The target is a bacterial copper-binding protein of the plastocyanin/azurin family, or possibly one domain of it.

Target sequence: MRTVRHTLALLPVLLLAAACDSTTGATGVIQLRDDCDPATFNAGIGAGTCQHSSGSTGVTLSAFTAELTANHTVAAWQIVPSELSLQEGARLAVVNTGGETHTYTEVEEFGGGVVPMLNQLSGNTTVAPECANAAKFDSSTVRSGETVQHDFDERGTEKYQCCIHPWMRQTVFVR

Starting minibinder: QLEEKVKKLIELYRKKYYDKFSPKQQEKFDKGRDRIMATFEEYAKKGINFTEQEMRKIIFFEFFLIINQ

Co-folded model of the target and the binder:
């Protein structure tokens, strides 16, 4: 029924997700998202930590810390979509739309990253070996506003996470 | 060389924030310093090579989280 997706009845169903996300397979984007508040993140951690546009506001560093402590995640820090199905050979853009640096690191098993307290507060106390591998960490880094192309060349289930914020996770089903 | 860089970054954090901390927060900083040194020593053994900017962000984020727990 791929020719029937143009009905007006489908628009309300897609309001919670971008209308293009479910249709894109080979041409979609993967977003590394955060909503860091520049003023508080940069004052509390250091200049350049949060590179969101001038004049923006977001989740303050205190609110980030409180949410992580209470929930073991911070909802605005996420990989979108969290699950993705695509064909072998697909090439997608990975876009960091957040203000912080992230990684898009393929791991065998989800685990902790390189910031011990973020691991502890998120319940990810076993560091993923790929996050502790300098070459893999460096090659999977996506800076704020950066776009990188990623090829999905092997059939199977692939797991991706941020090596800084380890609750930011994605499962990719490559068919 | 890594130990000296980490100590310099810890001192940079201390100069910026320590005098603004409560006595309890100062105690947490003093304890957190040893934890951060041990963390970066372990990373060096695993062959992880952060840039100075990356080390600064990790250290400053770690201190913020330690102090506000």
């Amino acid at each position: 029924m791929r020719t029937v997706r143009h009905t007006l009845a489908l628009l309300p169903v897609l309001l919670l997700a971008a209308a293009c996300d479910s249709t894109t397979g080979a041409t979609g984007v993967i977003q590394l998202r955060d909503d860091c508040d520049p003023a508080t993140f940069n004052a509390g951690i250091g200049a350049g930590t949060c590179q969101h546009s001038s004049g923006s506001t977001g989740v303050t560093l205190s609110a980030f810390t409180a949410e992580l402590t209470a929930n073991h995640t911070v909802a605005a820090w996420q990989i979108v979509p969290s699950e993705l199905s695509l064909q072998e050979g697909a090439r997608l853009a990975v876009v960091n739309t957040g203000g912080e640096t992230h990684t898009y690191t393929e791991v065998e098993e989800f685990g902790g990253g390189v910031v011990p307290m973020l691991n502890q507060l998120s319940g990810n106390t076993t560091v993923a070996p790929e996050c502790a591998n300098a070459a893999k960490f460096d090659s999977s880094t996506v800076r704020s506003g950066e776009t990188v192309q990623h090829d999905f060349d092997e059939r199977g289930t692939e797991k991706y996470q941020c090596c800084i914020h380890p609750w930011m996770r994605q499962t990719v089903f490559v068919r | 060389q890594l130990e000296e860089k980490v100590k310099k970054l810890i001192e940079l954090y201390r100069k910026k924030y320590y005098d603004k901390f409560s006595p309890k927060q100062q105690e947490k900083f003093d304890k957190g310093r040893d934890r951060i040194m041990a963390t970066f020593e372990e990373y060096a053994k695993k062959g992880i090579n952060f840039t100075e900017q990356e080390m600064r962000k990790i250290i400053f984020f770690e201190f913020f989280l330690i102090i506000n727990q």

Every structure and binding outcome here is a prediction, and none has been measured.

The first step makes two edits in the binder's third helix, E62K/F64V, and predicted affinity falls sharply. In the starting design, E62 rests against the target's P116 and M117 and hydrogen bonds to the M117 backbone, while the binder's F64 lies against target residues L61 and T65. The variant cannot be placed on the target with confidence, so there are no new contacts to compare. Reversing a charge and shrinking an aromatic ring to a valine could each do harm, and this step cannot separate them. The starting sequence remains the working design.

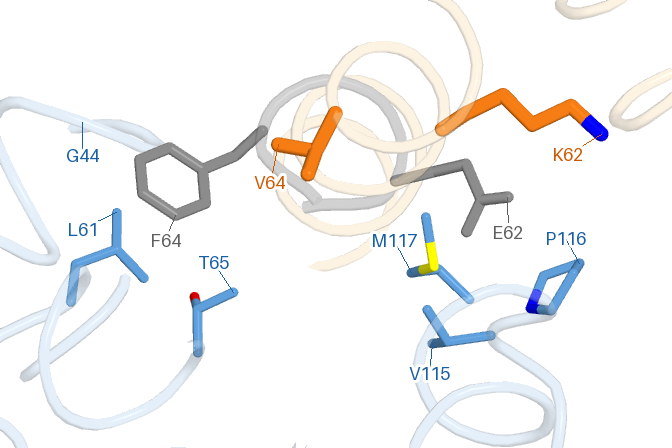
E62K/F64V near target residues L61, T65, P116 and M117, with old side chains in gray, new ones in orange and the target's residues in blue. Only one of the repeated predictions is pictured each time, with dashes for its possible hydrogen bonds; a bond that most other predictions lack is treated as absent in the text.

The next step, E62L, changes that glutamate alone, and predicted affinity again drops steeply. Leucine might seem a natural neighbor for the target's proline and methionine, but it cannot make the glutamate's hydrogen bond to M117, and no dependable binding arrangement emerges. The likely reading is that the polar tip of E62 helps this design settle into place, and that hydrophobic contact is no substitute. The glutamate stays.

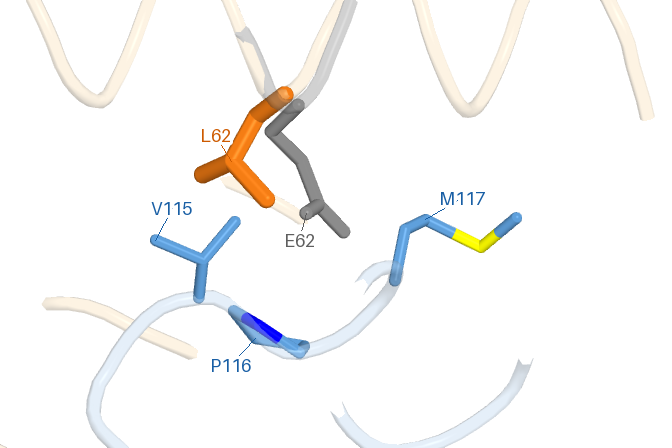
E62L, with the variant laid onto the earlier design's pose, beside target residues V115, P116 and M117.

With F61V, one residue earlier in the same helix, predicted affinity falls a long way. The binder's F61 sits among the target's I45, L61, F64 and L118, a thoroughly hydrophobic group. Valine is also hydrophobic, but it is much shorter, and the model no longer finds a reliable fit between the proteins. This suggests that the ring is an anchor whose size and reach matter. The edit is dropped.

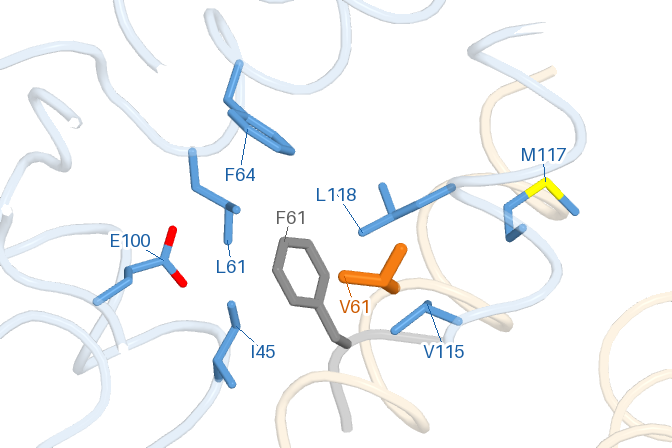
F61V among target residues including I45, L61, F64 and L118.

Y13Q, in the binder's first helix, raises predicted affinity. The tyrosine only grazes the target's G44, and the glutamine does the same, so the local contacts do not explain the gain. There are shifts elsewhere: the binder's E54 comes to rest against target F137, and the binder's F61 trades contact with I45 for contact with V115. The smaller side chain may let the binder seat itself a little differently. Y13Q joins the working design.

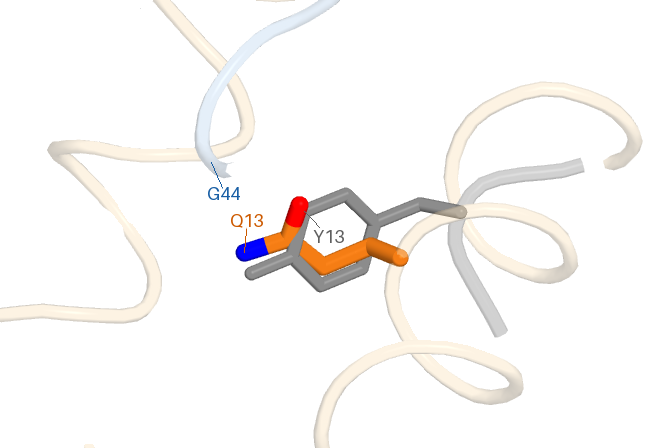
Y13Q next to the target's G44.

Back in the third helix, K57I brings a large rise in predicted affinity. The lysine formed a salt bridge with the target's E100, whereas the isoleucine leans against V115 in a target loop. Giving up a salt bridge can pay, because charged groups must shed water to pair up, while a nonpolar side chain benefits from being buried. That is a plausible account here.

The gain comes even though the binder's F61 loses contact with V115 and two hydrogen bonds to the target backbone disappear, from Y17 to G44 and from E62 to M117. That E62 bond is evidently not essential in every design. K57I is carried forward.

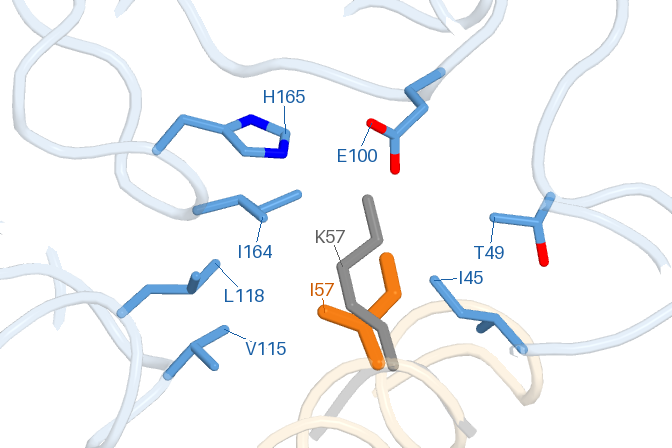
K57I with nearby target residues including I45, E100, V115 and L118.

Predicted affinity falls heavily with Y43F/E62P. In the working design, Y43 in the binder's second helix touches the target's V114 and A132, and E62 now only brushes M117. The variant has no trustworthy position on the target. Phenylalanine removes the tyrosine's hydroxyl, and proline can disrupt a helix because it lacks a backbone NH, so either edit could be responsible. Still, lysine, leucine and proline at 62 have now each appeared in a design that loses its footing. Neither edit is kept.

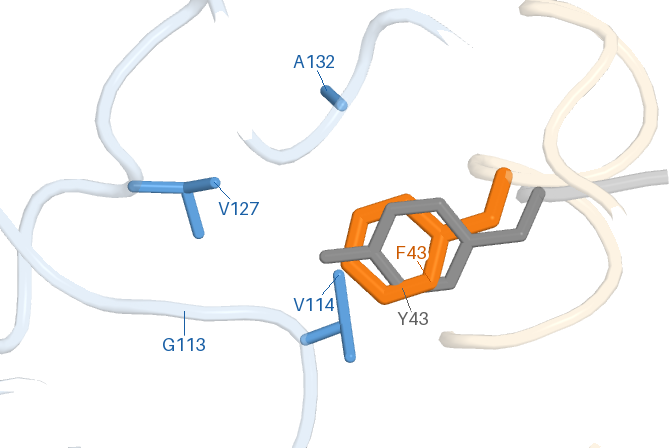
The Y43F edit beside target residues G113, V114, V127 and A132.

The pair I48F/L65E lifts predicted affinity. Position 48 lies in the loop between the binder's second and third helices, where isoleucine touched the target's A132, A134 and F137. Phenylalanine keeps those partners and extends to V114 and N133, as a broad ring can on a surface of mostly small side chains. In the third helix, L65 had only a glancing contact with M117, and the glutamate has no lasting contact with the target.

Elsewhere, the binder's Y43 hydrogen bonds to the V114 backbone and its F61 regains V115, while its T39 leaves the target's P116. The wider reach of F48 is an appealing explanation, but a charge at an apparently exposed position may help too, and the credit cannot be divided. Both edits enter the working design.

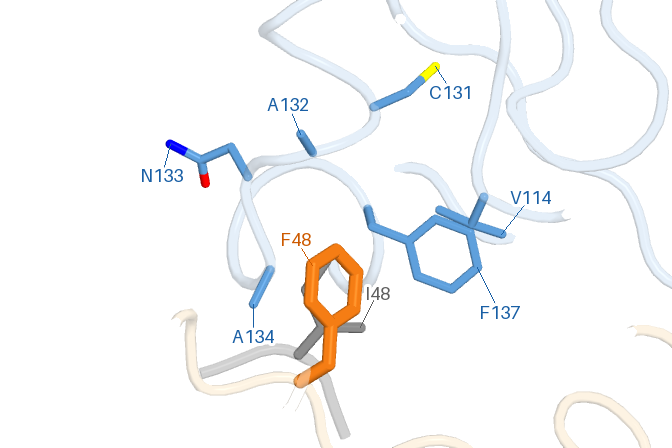
The I48F edit against target residues V114, A132, N133, A134 and F137.

Q53N leaves predicted affinity about where it was. In the binder's third helix, glutamine hydrogen bonds to the backbone of the target's G48, and the shorter asparagine bonds to neighboring T49 instead. This target loop seems able to offer a partner to either amide, making the exchange an even one. The working design keeps Q53.

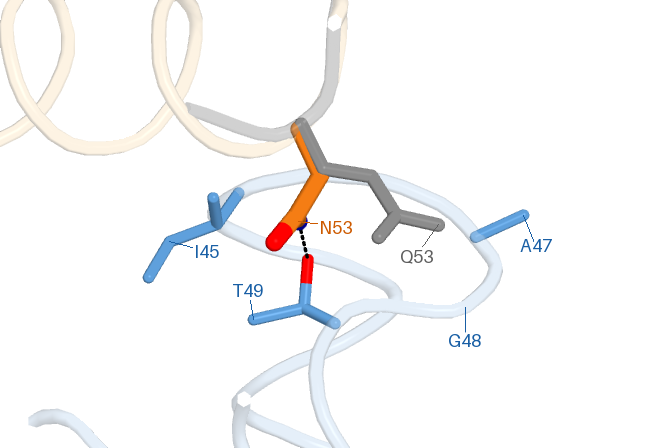
Q53N near target residues I45, A47, G48 and T49.

Replacing two of the binder's aromatic residues with leucine, Y43L/F48L, sends predicted affinity far down. Y43 both lay against the target's V114 and hydrogen bonded to its backbone, whereas L43 cannot form that bond and hardly reaches the valine. L48 keeps A132, A134 and F137 but gives up V114 and N133. The binder's F61 also slips off V115. Neither edit is tested alone, but together they leave V114 with much less cover, which probably accounts for much of the loss. Both rings are retained.

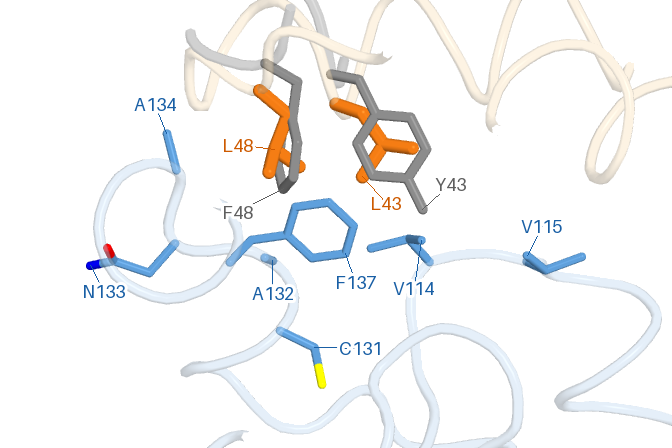
Y43L/F48L with target residues including V114, V115, A132, N133 and F137.

With I57L, predicted affinity holds roughly steady. The binder's isoleucine touches the target's V115, and leucine, which has the same size but branches differently, touches I45 instead. A medium nonpolar side chain apparently finds a useful partner either way. With nothing clearly gained, I57 stays.

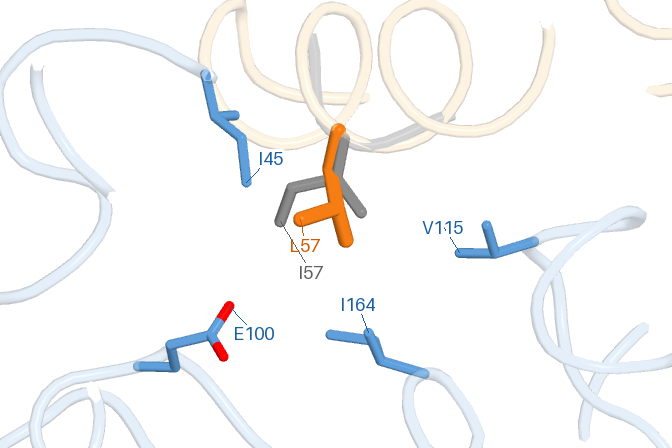
I57L among target residues I45, E100, V115 and I164.

I59V also makes no real difference to predicted affinity. Neither isoleucine nor valine at this spot in the binder's third helix makes steady contact with the target, so it is unsurprising that trimming a methyl group matters little. The binder's F61 loses its contact with V115, at no evident cost. The working design is unchanged.

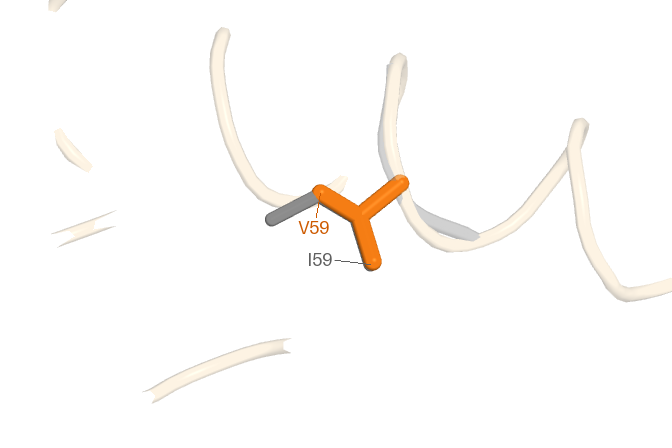
I59V, with no target residue close enough to be drawn.

At I57W, predicted affinity takes a steep fall. The contacts alone would suggest the opposite: where isoleucine touched V115, tryptophan reaches the target's F41, I45, T49, E100 and L118 and hydrogen bonds to E100. The binder's R56 also gains a bond to the I45 backbone, although its F61 loses V115.

One possibility is that the bulky ring fits only by straining the surrounding interface. Isoleucine and leucine do about equally well here, while lysine and tryptophan both engage E100 and both do much worse, which points to a preference for a moderate, purely nonpolar side chain. The tryptophan is discarded.

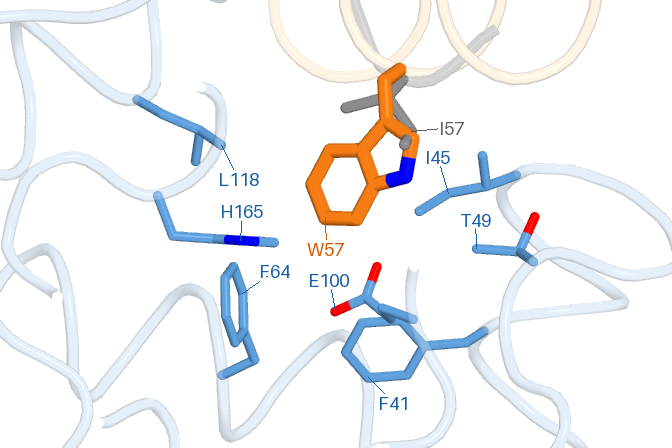
I57W surrounded by target residues including F41, I45, T49, E100 and L118.

F48W, in the binder's loop, lowers predicted affinity. Tryptophan touches the same target residues as phenylalanine: V114, A132, N133, A134 and F137. Other parts of the binder shift, however. Y43 no longer rests against V114 and I58 leaves V115, while in the first helix Q13 and K16 gain hydrogen bonds to the backbone of the target's G44 and A43. The larger ring may tilt the binder away from the valine pair, a loss that the new polar contacts do not seem to repay. F48 remains.

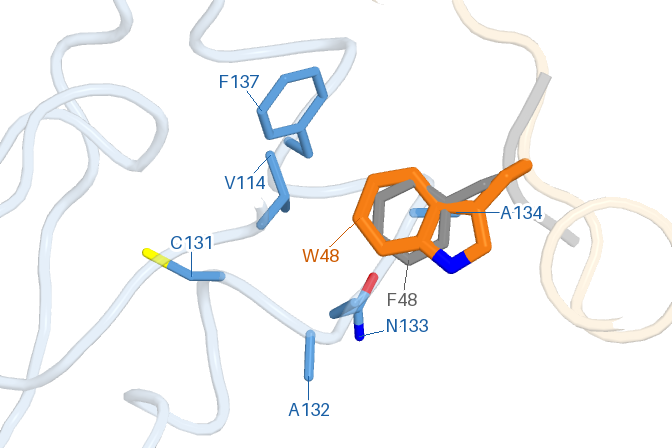
F48W against target residues V114, A132, N133, A134 and F137.

Nearby in the same loop, F50Y also makes predicted affinity fall. The binder's F50 lies against the target's V114 and F137, but tyrosine merely skims V114 and loses F137. The binder's Y43 picks up A132 while losing its hydrogen bond to the V114 backbone, and the binder's F61 loses V115. The added hydroxyl is probably hard to accommodate in this nonpolar spot, so the ring moves and disturbs its neighbors. The working design keeps phenylalanine.

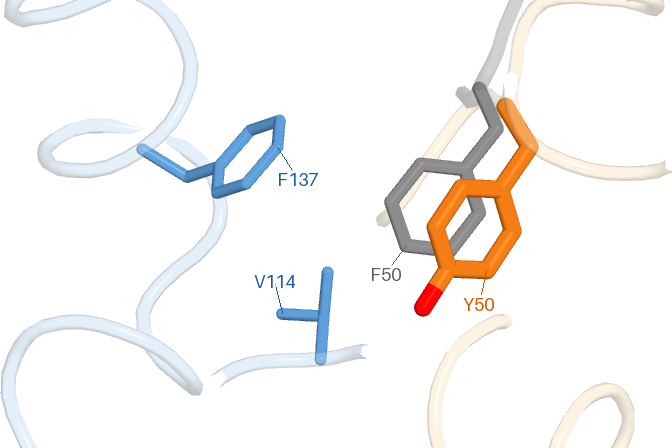
F50Y beside the target's V114 and F137.

R56K/E65P, both in the binder's third helix, leaves predicted affinity essentially level. Arginine lay against the target's I45, whereas lysine touches G46 and hydrogen bonds to the A47 backbone. Proline at 65 meets the target's M117, where glutamate had no steady partner. The binder's Q13 and K16 gain bonds to the target backbone from A43 to I45, and its I58 loses V115. These changes may simply cancel, and proline is perhaps tolerated because it sits near the end of the helix. The edits are not adopted.

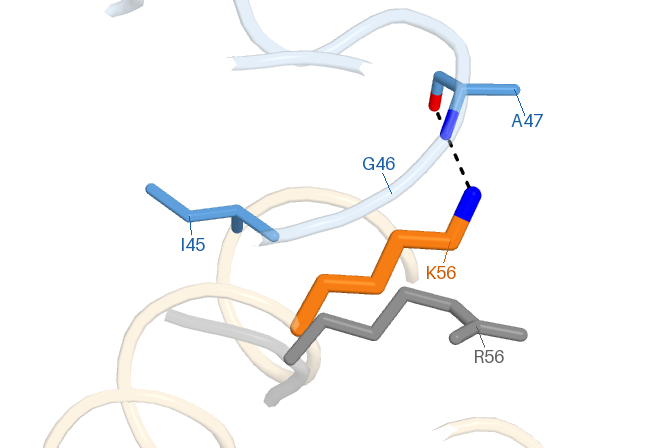
The R56K edit near target residues I45, G46 and A47.

The best design overall carries Y13Q/I48F/K57I/L65E. Its predicted affinity is far above that of the starting design, and its interface is modelled with confidence.

Final sequence: QLEEKVKKLIELQRKKYYDKFSPKQQEKFDKGRDRIMATFEEYAKKGFNFTEQEMRIIIFFEFFEIINQ

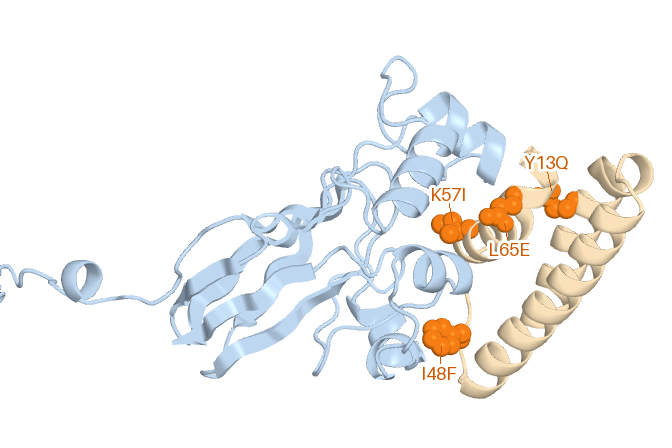
The whole final complex, with the target in pale blue, the binder in pale orange and the side chains that differ from the start as orange spheres.

For this target, the predictions favor a mostly hydrophobic interface with closely matched side-chain sizes. One part is an aromatic cluster around the target's V114. Tyrosine at binder position 43 bonds to that residue's backbone, phenylalanine at 48 spreads across to A132, N133, A134 and F137, and phenylalanine at 50 meets V114 and F137.

The other part is the binder's third helix. Position 57 suits isoleucine or leucine, and I57 joins I58 against the target's V115. Position 61 needs more than a valine, and its phenylalanine reaches the target's F64, T65, V115, M117 and L118. The binder's F60 and F64 extend this surface toward the target's I45, L61, T65 and L121, though neither is tested alone. Around the edges, the predictions favor glutamine over tyrosine at 13 and keeping glutamate at 62, while positions 53, 56, 59 and 65 appear more forgiving.

The changes to avoid are shrinking the ring at 61, swapping the rings at 43 and 48 together for leucines, adding a hydroxyl at 50, and placing lysine at 57 or tryptophan at 48 or 57. Extra hydrogen bonds and a longer list of neighbors do not reliably raise predicted affinity, and the favored designs are those that keep well-fitted nonpolar side chains against the target's V114 and V115.